# A nanobody against a DUF5666 domain: design review

## The starting design and how it sat

The target is a DUF5666 domain-containing protein from Pseudomonadota; the chain used here may be one domain of it. The binder is a nanobody of 123 residues. Both are numbered sequentially along the chains shown, so the nanobody positions do not follow an antibody numbering scheme.

Target: MKQFKTLLTQLLVITSLMLPWATTAALETFEKAGHITSIGYDTFTMRDQKYRISPSAQLKSNDASRNKFSDFKKGDEIYFKGKILNGVFYVDIIFYEKPDLS

Starting nanobody: QVQLVESGGGLVQAGGSLRLSCAASESNSSIWAMGWFRQAPGPEREFVATIMSELTRTYYRNSVKGRFTISRDNAKNTVYLQMNNMKPEDTAVYYCAAGNSVRLRRVGLVDYWGQGTQVTVSS

Structure prediction before any mutation:
Amino acid sequence: MKQFKTLLTQLLVITSLMLPWATTAALETFEKAGHITSIGYDTFTMRDQKYRISPSAQLKSNDASRNKFSDFKKGDEIYFKGKILNGVFYVDIIFYEKPDLS
Amino acid sequence: QVQLVESGGGLVQAGGSLRLSCAASESNSSIWAMGWFRQAPGPEREFVATIMSELTRTYYRNSVKGRFTISRDNAKNTVYLQMNNMKPEDTAVYYCAAGNSVRLRRVGLVDYWGQGTQVTVSS
């Protein structure tokens, strides 16, 4: 009986300490648009911010000359969103729209 | 095959409000934006408003800015057009539109059209 009461007390303390730790940190996300300043293998920059393209990122384009990331060039206008993990901006979806030539 | 079904058209007095709805039968990776065009008596449909499916971006024809608001319910694959302070020149058949364009502001960019709903603004 004493051992069981002690275990109950320890369980309550552990449960109380775990409640604050059960709070899930909100996933930090971003959405941006603009012109590419520089391009790497799986990265690009825009206005001094570096972005890394997630391996599973979706690339959506209405221009056959830009249907994979390796087609993109400095100056291309893109619209994209993703998540921030450990200070790194991971891009999950990119939209490229064919420029209006008129 | 995506089908677009409009509702909410009708008659309204000038200065009044009306809300249009457009439900898509499914989401599709080629649908980047949904929105509204309108056609008054005359040859061409004109852009009214669009909203992107996955980004928060919205675009409006200048003559409706501040009066019309486009919004989206992703769970229902539905977009809404809230039309306030309506004017006789807003009288038209309103068409829901969807396509693979960020702005989706020209007829040639539209891949899917609804059947249209009449909106009439009386003086």

No experiment stands behind this review: the complexes were modelled, and each verdict on binding was derived from those models.

The nanobody lay across target strands carrying E31, K60, S61, E77, Y79, F80, K81, I93, F95 and Y96, and reached the loop residues N62, E97, K98, D100 and S102. This surface mixes a greasy, aromatic patch with charged residues of both signs.

In CDR1, binder W32 covered target K60, S61, N62, F95 and Y96. In CDR2, M52 and L55 rested on the greasy patch, T56 bonded to E31, and R57 lay against Y79. CDR3 supplied N100 beside N62, S101 and V102 at E97, R103 at E77 and Y79, and R106 at D100. Each design below was built on the template, meaning the best-ranked design so far, and compared with it.

## The CDR2 tip and the start of CDR3

The first design carried R57F, at the CDR2 tip. It was predicted to be helpful, ranking plainly higher than the start, and became the template. R57 had rested on target Y79 alone; F57 touched Y79, K32 and A33. A likely reason is that a large hydrophobic side chain suits this spot better than a charged one.

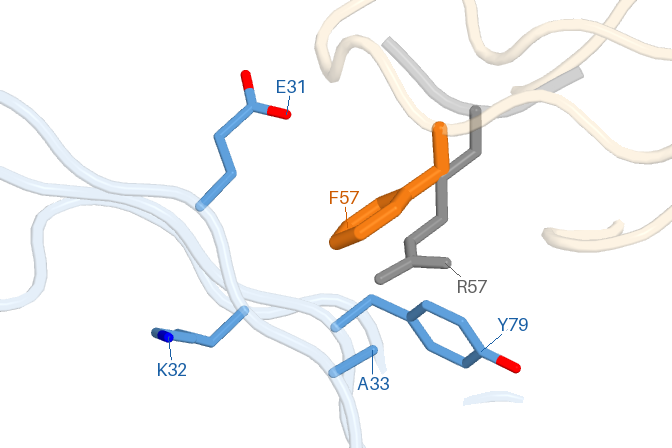
R57F beside target residues E31, K32, A33 and Y79, with the old side chain in gray, the new one in orange and the target in blue. Here and below, any dashes link polar atoms that lie close in one sampled model; only those that persist from model to model count as bonds in the text.

The next design combined E54W + L55S + N100Y, two replacements in CDR2 and one in CDR3. Together they were predicted to be strongly harmful, and the template stayed as it was. In it, E54 paired its charge with target K60, L55 covered E31, F80, K81 and F95, and the backbone of N100 bonded to N62. The model could not place the new complex reliably, so there were no new contacts to interpret. The result belongs to the trio, and no single member can be blamed.

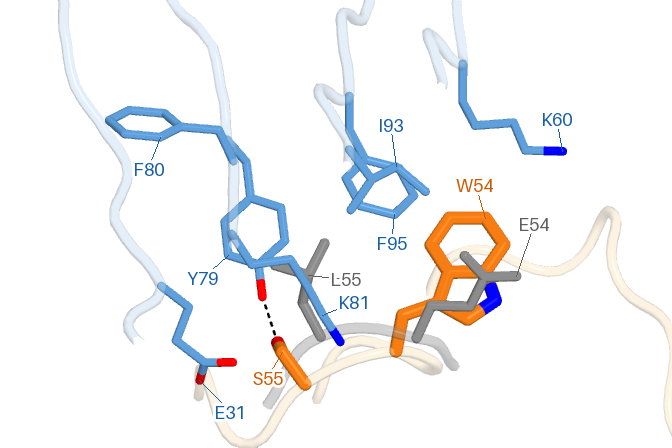
E54W and L55S in CDR2, near target residues E31, K60, Y79, F80, K81, I93 and F95.

S101R changed a small polar residue near the start of CDR3. This design ranked plainly higher and replaced the template. S101 had made one hydrogen bond to target E97. R101 formed a salt bridge with E97, lay against it, and hydrogen-bonded to the backbone of K98. Opposite charges probably account for much of the predicted gain, since E97 is acidic and arginine is basic.

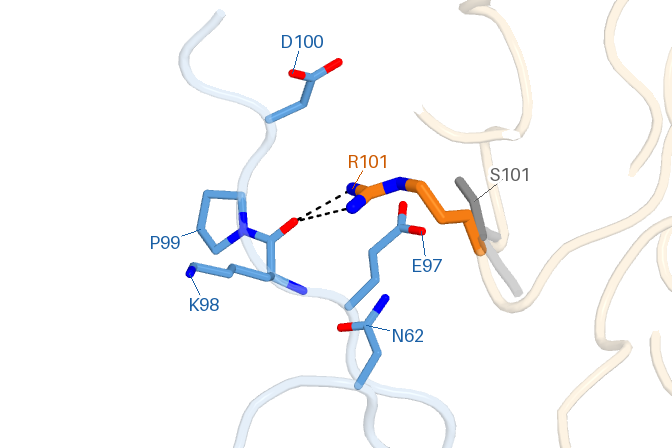
S101R near target residues N62, E97, K98, P99 and D100.

One position earlier, N100L put a greasy side chain next to target N62. It was predicted to be harmless, ranking level with the template, which was kept. The hydrogen bond from the binder's backbone to N62 persisted, and L100 added side-chain contact with the same residue. That extra contact brought no visible benefit, perhaps because N62 is polar and offers little to a hydrophobic partner.

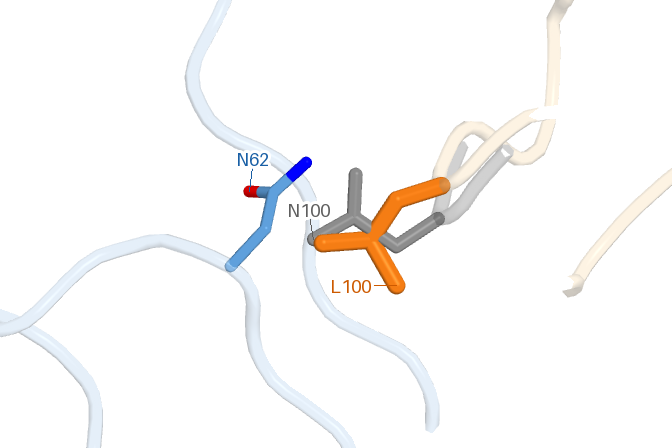
N100L beside target residue N62.

## CDR2 along the strands

T56I removed a hydroxyl group from the CDR2 residue facing target E31. The design ranked about level, and the template did not change. T56 had bonded to E31 through both its backbone and its side chain; I56 kept the backbone bond and the side-chain contact but lost the other bond. The surviving backbone bond may explain why so little changed.

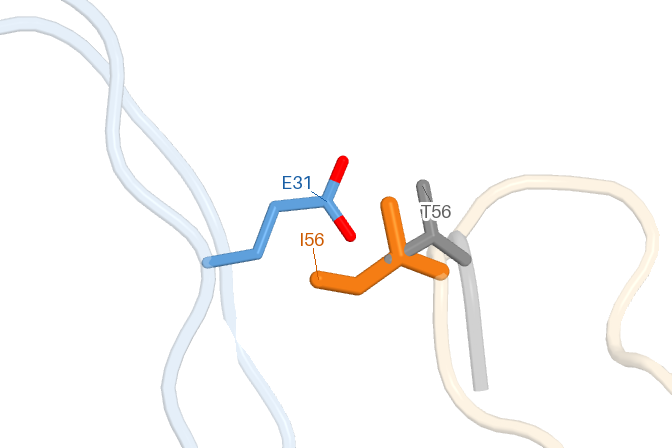
T56I beside target residue E31.

F57P returned to the CDR2 tip, where the template now held phenylalanine. It was predicted to be harmful, so F57 stayed. The contacts with K32, A33 and Y79 disappeared, leaving P57 just grazing E31. Elsewhere, binder R103 gained a salt bridge with E97, while W32 lost its contact with that residue. The smaller proline probably could not fill the space that phenylalanine had occupied.

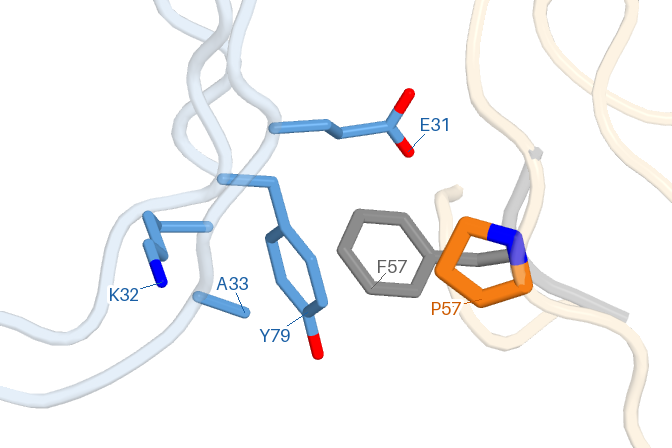
F57P near target residues E31, K32, A33 and Y79.

M52F exchanged one hydrophobic side chain for another, deeper in CDR2. The design ranked plainly lower, and M52 was retained. Both residues touched target F95, so the direct contact did not explain the drop. The losses were among the neighbors: W32 let go of E97, E54 lost its salt bridge with K60, and L55 no longer touched F95. The rigid aromatic ring may have fitted less easily among them than flexible methionine.

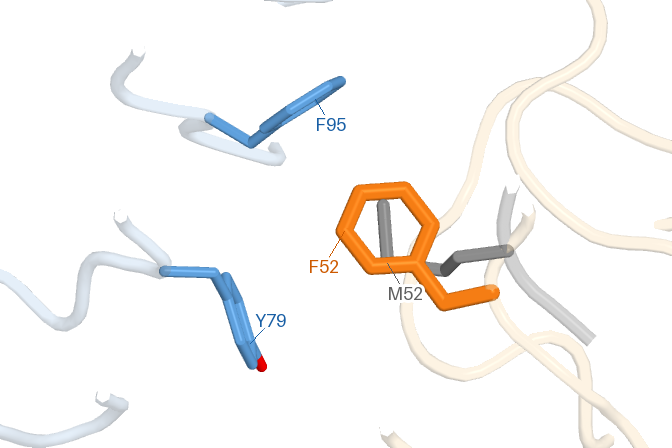
M52F near target residues Y79 and F95.

With F57G, the side chain at the CDR2 tip was removed almost entirely. This design, too, was predicted to be harmful, and the template was unchanged. G57 had only a marginal contact with E31 in place of those with K32, A33 and Y79. L55 also lost Y79, and R103 lost its backbone bond to E97. The missing hydrophobic bulk is the simplest explanation.

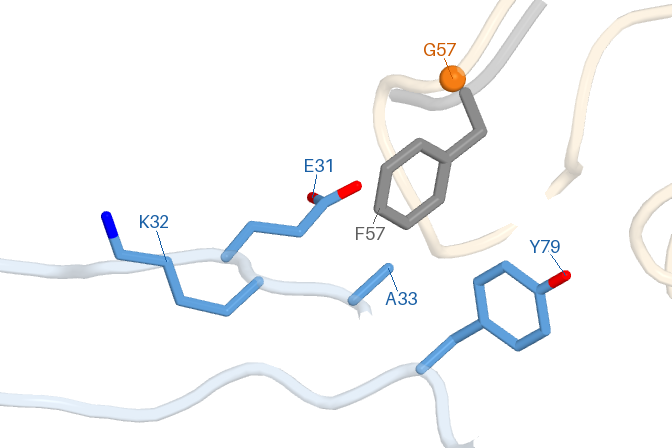
F57G near target residues E31, K32, A33 and Y79.

## The far end of CDR3, and CDR2 again

R106K kept a positive charge late in CDR3, opposite target D100. It ranked about the same, so R106 remained. R106 had formed a salt bridge with D100 and a hydrogen bond to S102. K106 preserved both, and also touched D100 and bonded to the backbone of S102. Retaining the charge is probably why the replacement was tolerated.

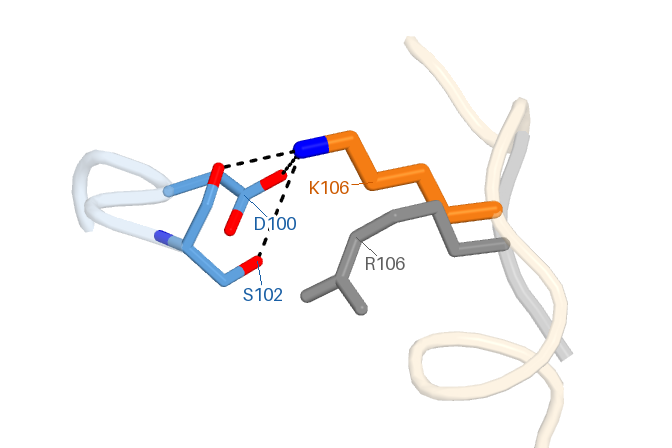
R106K near target residues D100 and S102.

L55R + R106S + L109V altered CDR2 and CDR3 together. The design was predicted to be strongly harmful, and none of its replacements was carried forward. In the template, L55 covered E31, Y79, K81 and F95, R106 held D100 and S102, and L109 made only slight contact with D100. No trustworthy arrangement of the new complex emerged, so its contacts could not be compared. The three effects cannot be separated here.

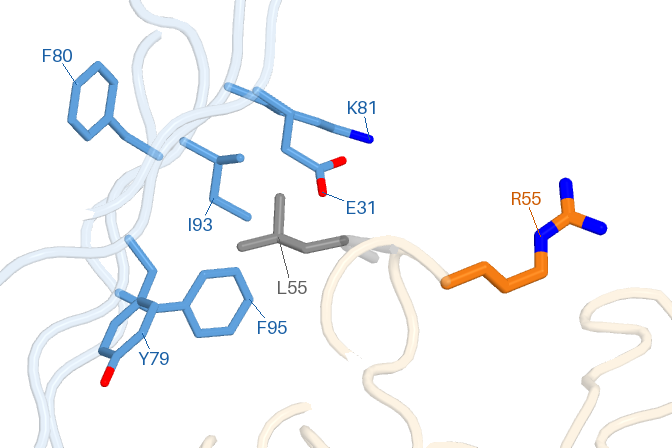
L55R laid onto the earlier design's pose, near target residues E31, Y79, F80, K81, I93 and F95.

T56K placed a long, positively charged side chain opposite acidic E31. Its rank was essentially unchanged, and T56 stayed in the template. K56 kept the backbone hydrogen bond to E31 and lay against it, while the threonine side chain's own bond was lost. No salt bridge appeared, despite the opposite charges. As with isoleucine, the retained backbone bond may be what mattered here.

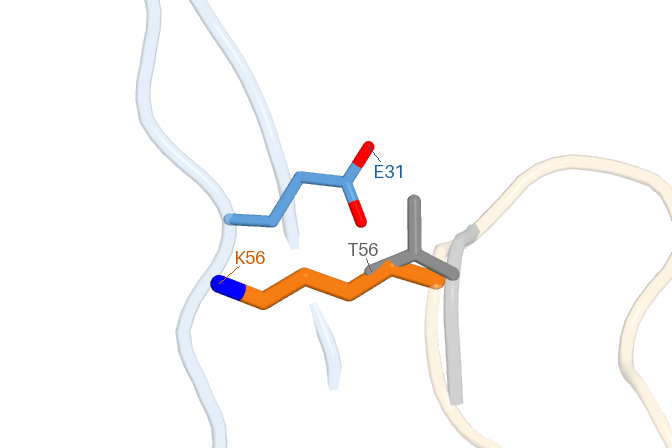
T56K beside target residue E31.

E54I replaced an acidic CDR2 residue with a greasy one. This was predicted to be harmless, and the template was kept. E54 had paired with target K60, bonded through its backbone to K81, and touched F95. I54 lost the first two interactions but lay against I93 and F95. Hydrophobic contact may have compensated for the missing charge pair.

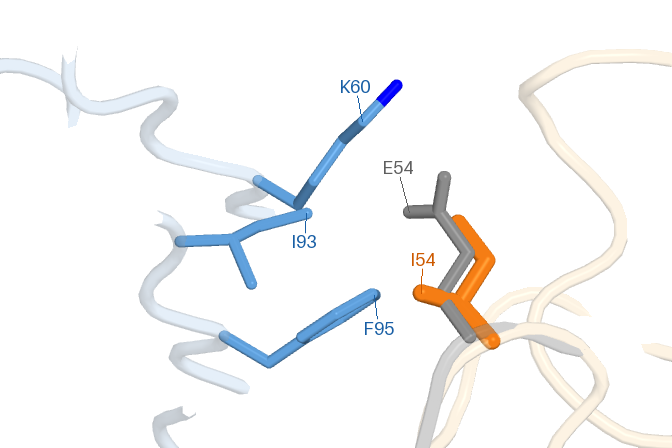
E54I near target residues K60, I93 and F95.

F57I tested a branched, non-aromatic side chain at the CDR2 tip. It ranked about level, leaving F57 in place. I57 still rested on Y79, though the contacts with K32 and A33 were gone. Taken with the proline and glycine designs, this suggests that hydrophobic bulk mattered more at this position than an aromatic ring.

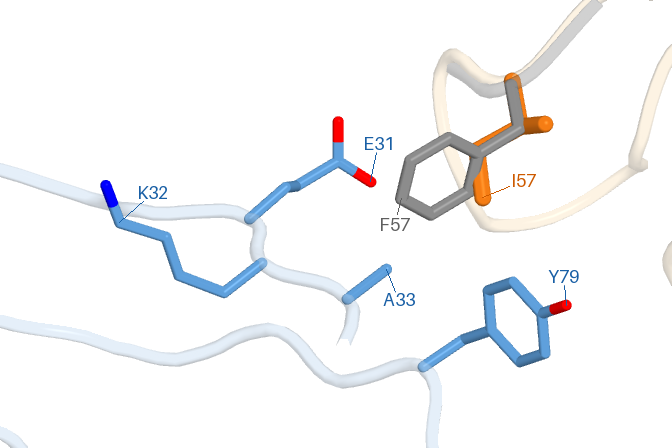
F57I near target residues E31, K32, A33 and Y79.

R106Y substituted a neutral aromatic residue for the arginine facing D100. It was predicted to be harmful, and R106 was kept. Y106 lay against D100 but lost the salt bridge and the hydrogen bond to S102. Binder R105 formed a new salt bridge with D100, and R103 gained one with E97, yet the design still ranked lower. Tyrosine's lack of positive charge is a plausible cause.

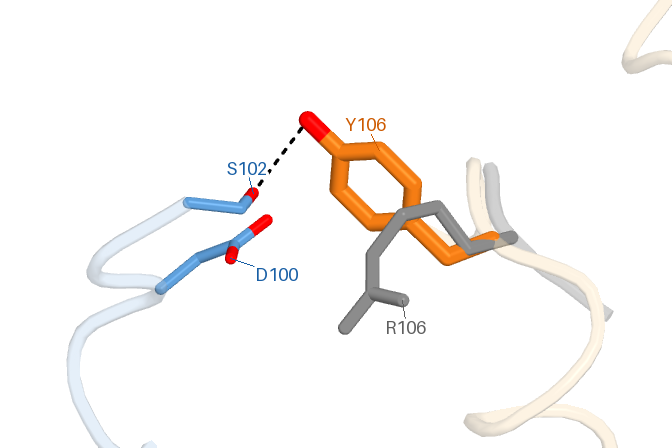
R106Y near target residues D100 and S102.

## The CDR2 flank, the E97 side and the D100 corner

S53V + Y59L + N100K joined two CDR2 replacements to one in CDR3. The design ranked plainly higher, and all three entered the template. Position 53 had no steady target contact before or after, while Y59 had only brushed Y79 and L59 made no steady contact. K100 kept the backbone bond to N62 and added side-chain contact with it. Nearby, F57 gained a backbone bond to E31 but lost A33. The contacts do not show which replacement deserves the credit.

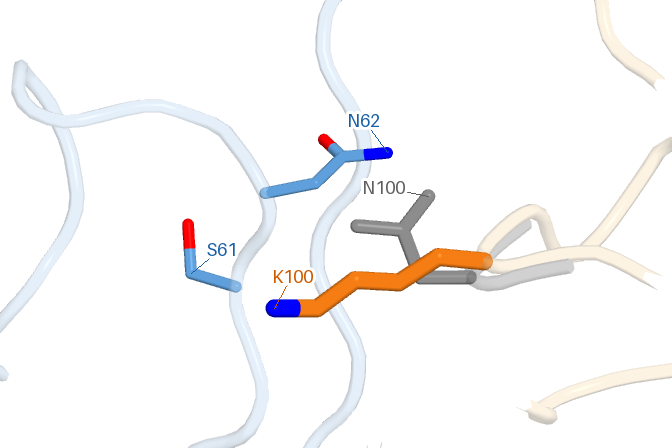
N100K, one of the three replacements, near target residues S61 and N62.

E54L, now on the updated template, again put a greasy residue at position 54. It ranked about the same, and E54 stayed. L54 gave up the salt bridge with K60 but touched K60, I93 and F95, and kept the backbone bond to K81. V102 also gained contact with F95. As with isoleucine, hydrophobic contact probably offset the lost charge pair.

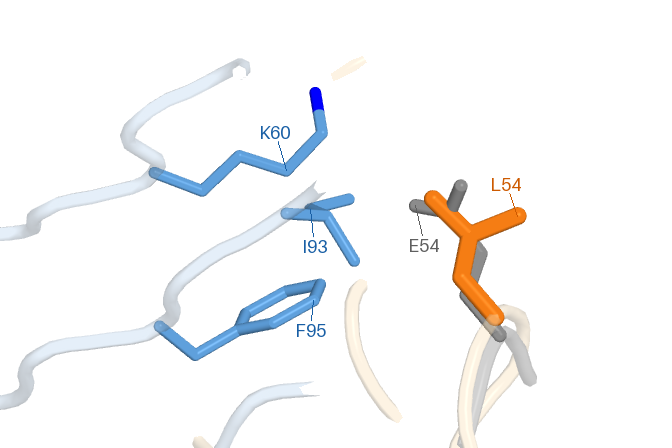
E54L near target residues K60, I93 and F95.

V102T made a CDR3 side chain more polar at nearly the same size. It was predicted to be harmful, so V102 was retained. T102 kept every contact V102 had made with Y79 and E97, and added a hydrogen bond to E97. M52, L55 and F57 each gained a contact, but F57 lost its backbone bond to E31, and R103 lost both its salt bridge with E77 and its backbone bond to E97. Those losses may outweigh the gains, though the contacts do not settle it.

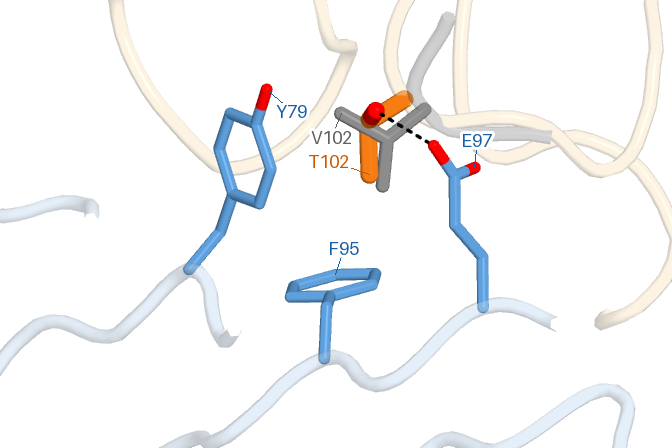
V102T near target residues Y79, F95 and E97.

L55N put a polar side chain in the middle of the greasy patch. The design ranked far lower, and L55 stayed. L55 had covered E31, Y79, K81 and F95; N55 touched only E31. New contacts from V102 to F95 and from R103 to Y79 did not rescue the ranking. A polar amide is probably a poor match for the hydrophobic surface of Y79 and F95.

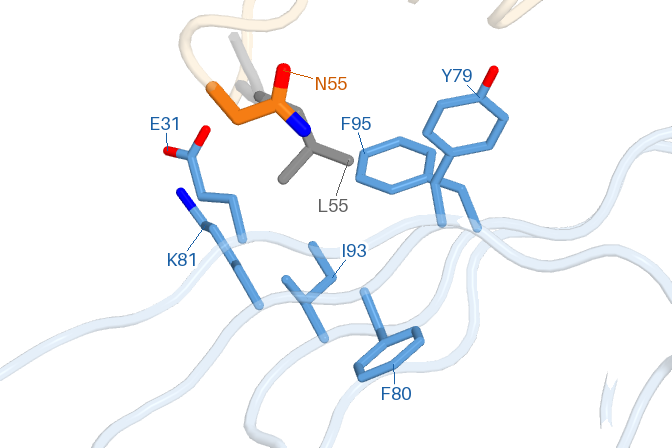
L55N near target residues E31, Y79, F80, K81, I93 and F95.

R106P took away the charged side chain facing D100. It was predicted to be strongly harmful, and R106 remained in the template. P106 was left with a trace of contact with D100, without the salt bridge or the bond to S102. F57 also lost its backbone bond to E31. Proline cannot supply the positive charge that arginine and lysine offered this acidic residue.

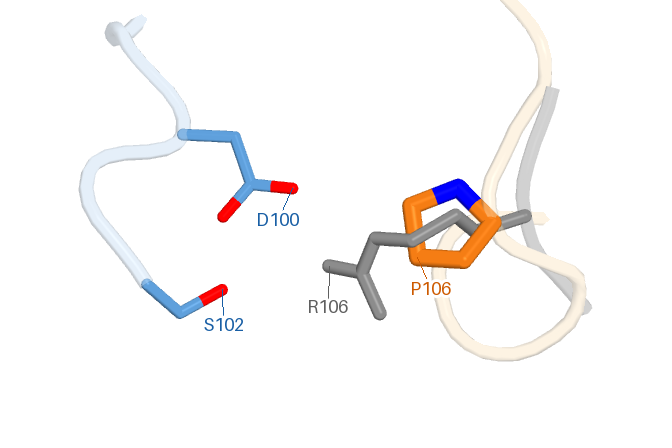
R106P near target residues D100 and S102.

## The best-ranked complex

The overall best was the template formed by S53V + Y59L + N100K, which also carried R57F and S101R. It was predicted to be far better than the starting design, with a confidently modelled interface.

Best-ranked nanobody: QVQLVESGGGLVQAGGSLRLSCAASESNSSIWAMGWFRQAPGPEREFVATIMVELTFTLYRNSVKGRFTISRDNAKNTVYLQMNNMKPEDTAVYYCAAGKRVRLRRVGLVDYWGQGTQVTVSS

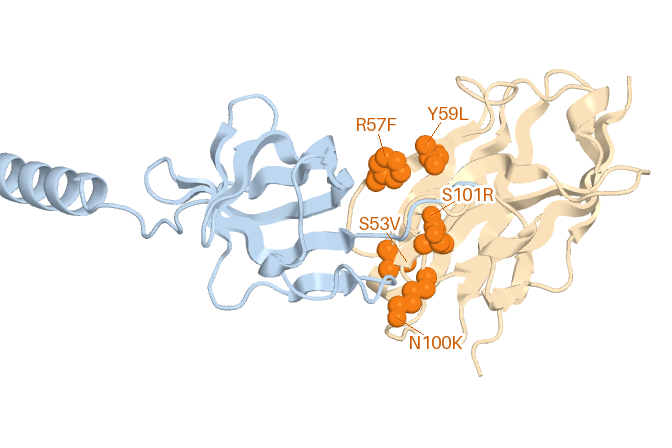
The whole final complex, with the target in pale blue, the binder in pale orange, and the side chains that differ from the start as orange spheres.

## What this target wants from a binder

The predictions favor a hydrophobic center in CDR2, flanked by positive charges in CDR3. Position 55 should stay leucine, resting on target Y79 and F95: asparagine ranked far lower, while serine and arginine appeared only in combinations that failed. Position 57 wants hydrophobic bulk. Phenylalanine and isoleucine ranked level; arginine, proline and glycine ranked lower than phenylalanine. At 52, methionine was preferred to phenylalanine, and at 102, valine to threonine.

Position 106 needs a positive charge for D100. Arginine and lysine were equivalent, whereas tyrosine and proline were harmful; serine was tested only within a failed trio. At 101, arginine improved on serine by engaging E97, though no other residue was tried.

Some positions leave room to maneuver. Position 56 accepted threonine, isoleucine or lysine while its backbone held E31, and 54 accepted glutamate, isoleucine or leucine. At 100, asparagine and leucine were equivalent. Lysine there arrived with S53V and Y59L, so its own value remains open, as does theirs. W32 and R103 made broad or charged contacts but were never varied, so keeping them is a cautious choice rather than a tested one.

The main things to avoid are polar residues at 55, loss of bulk at 57 and loss of positive charge at 106.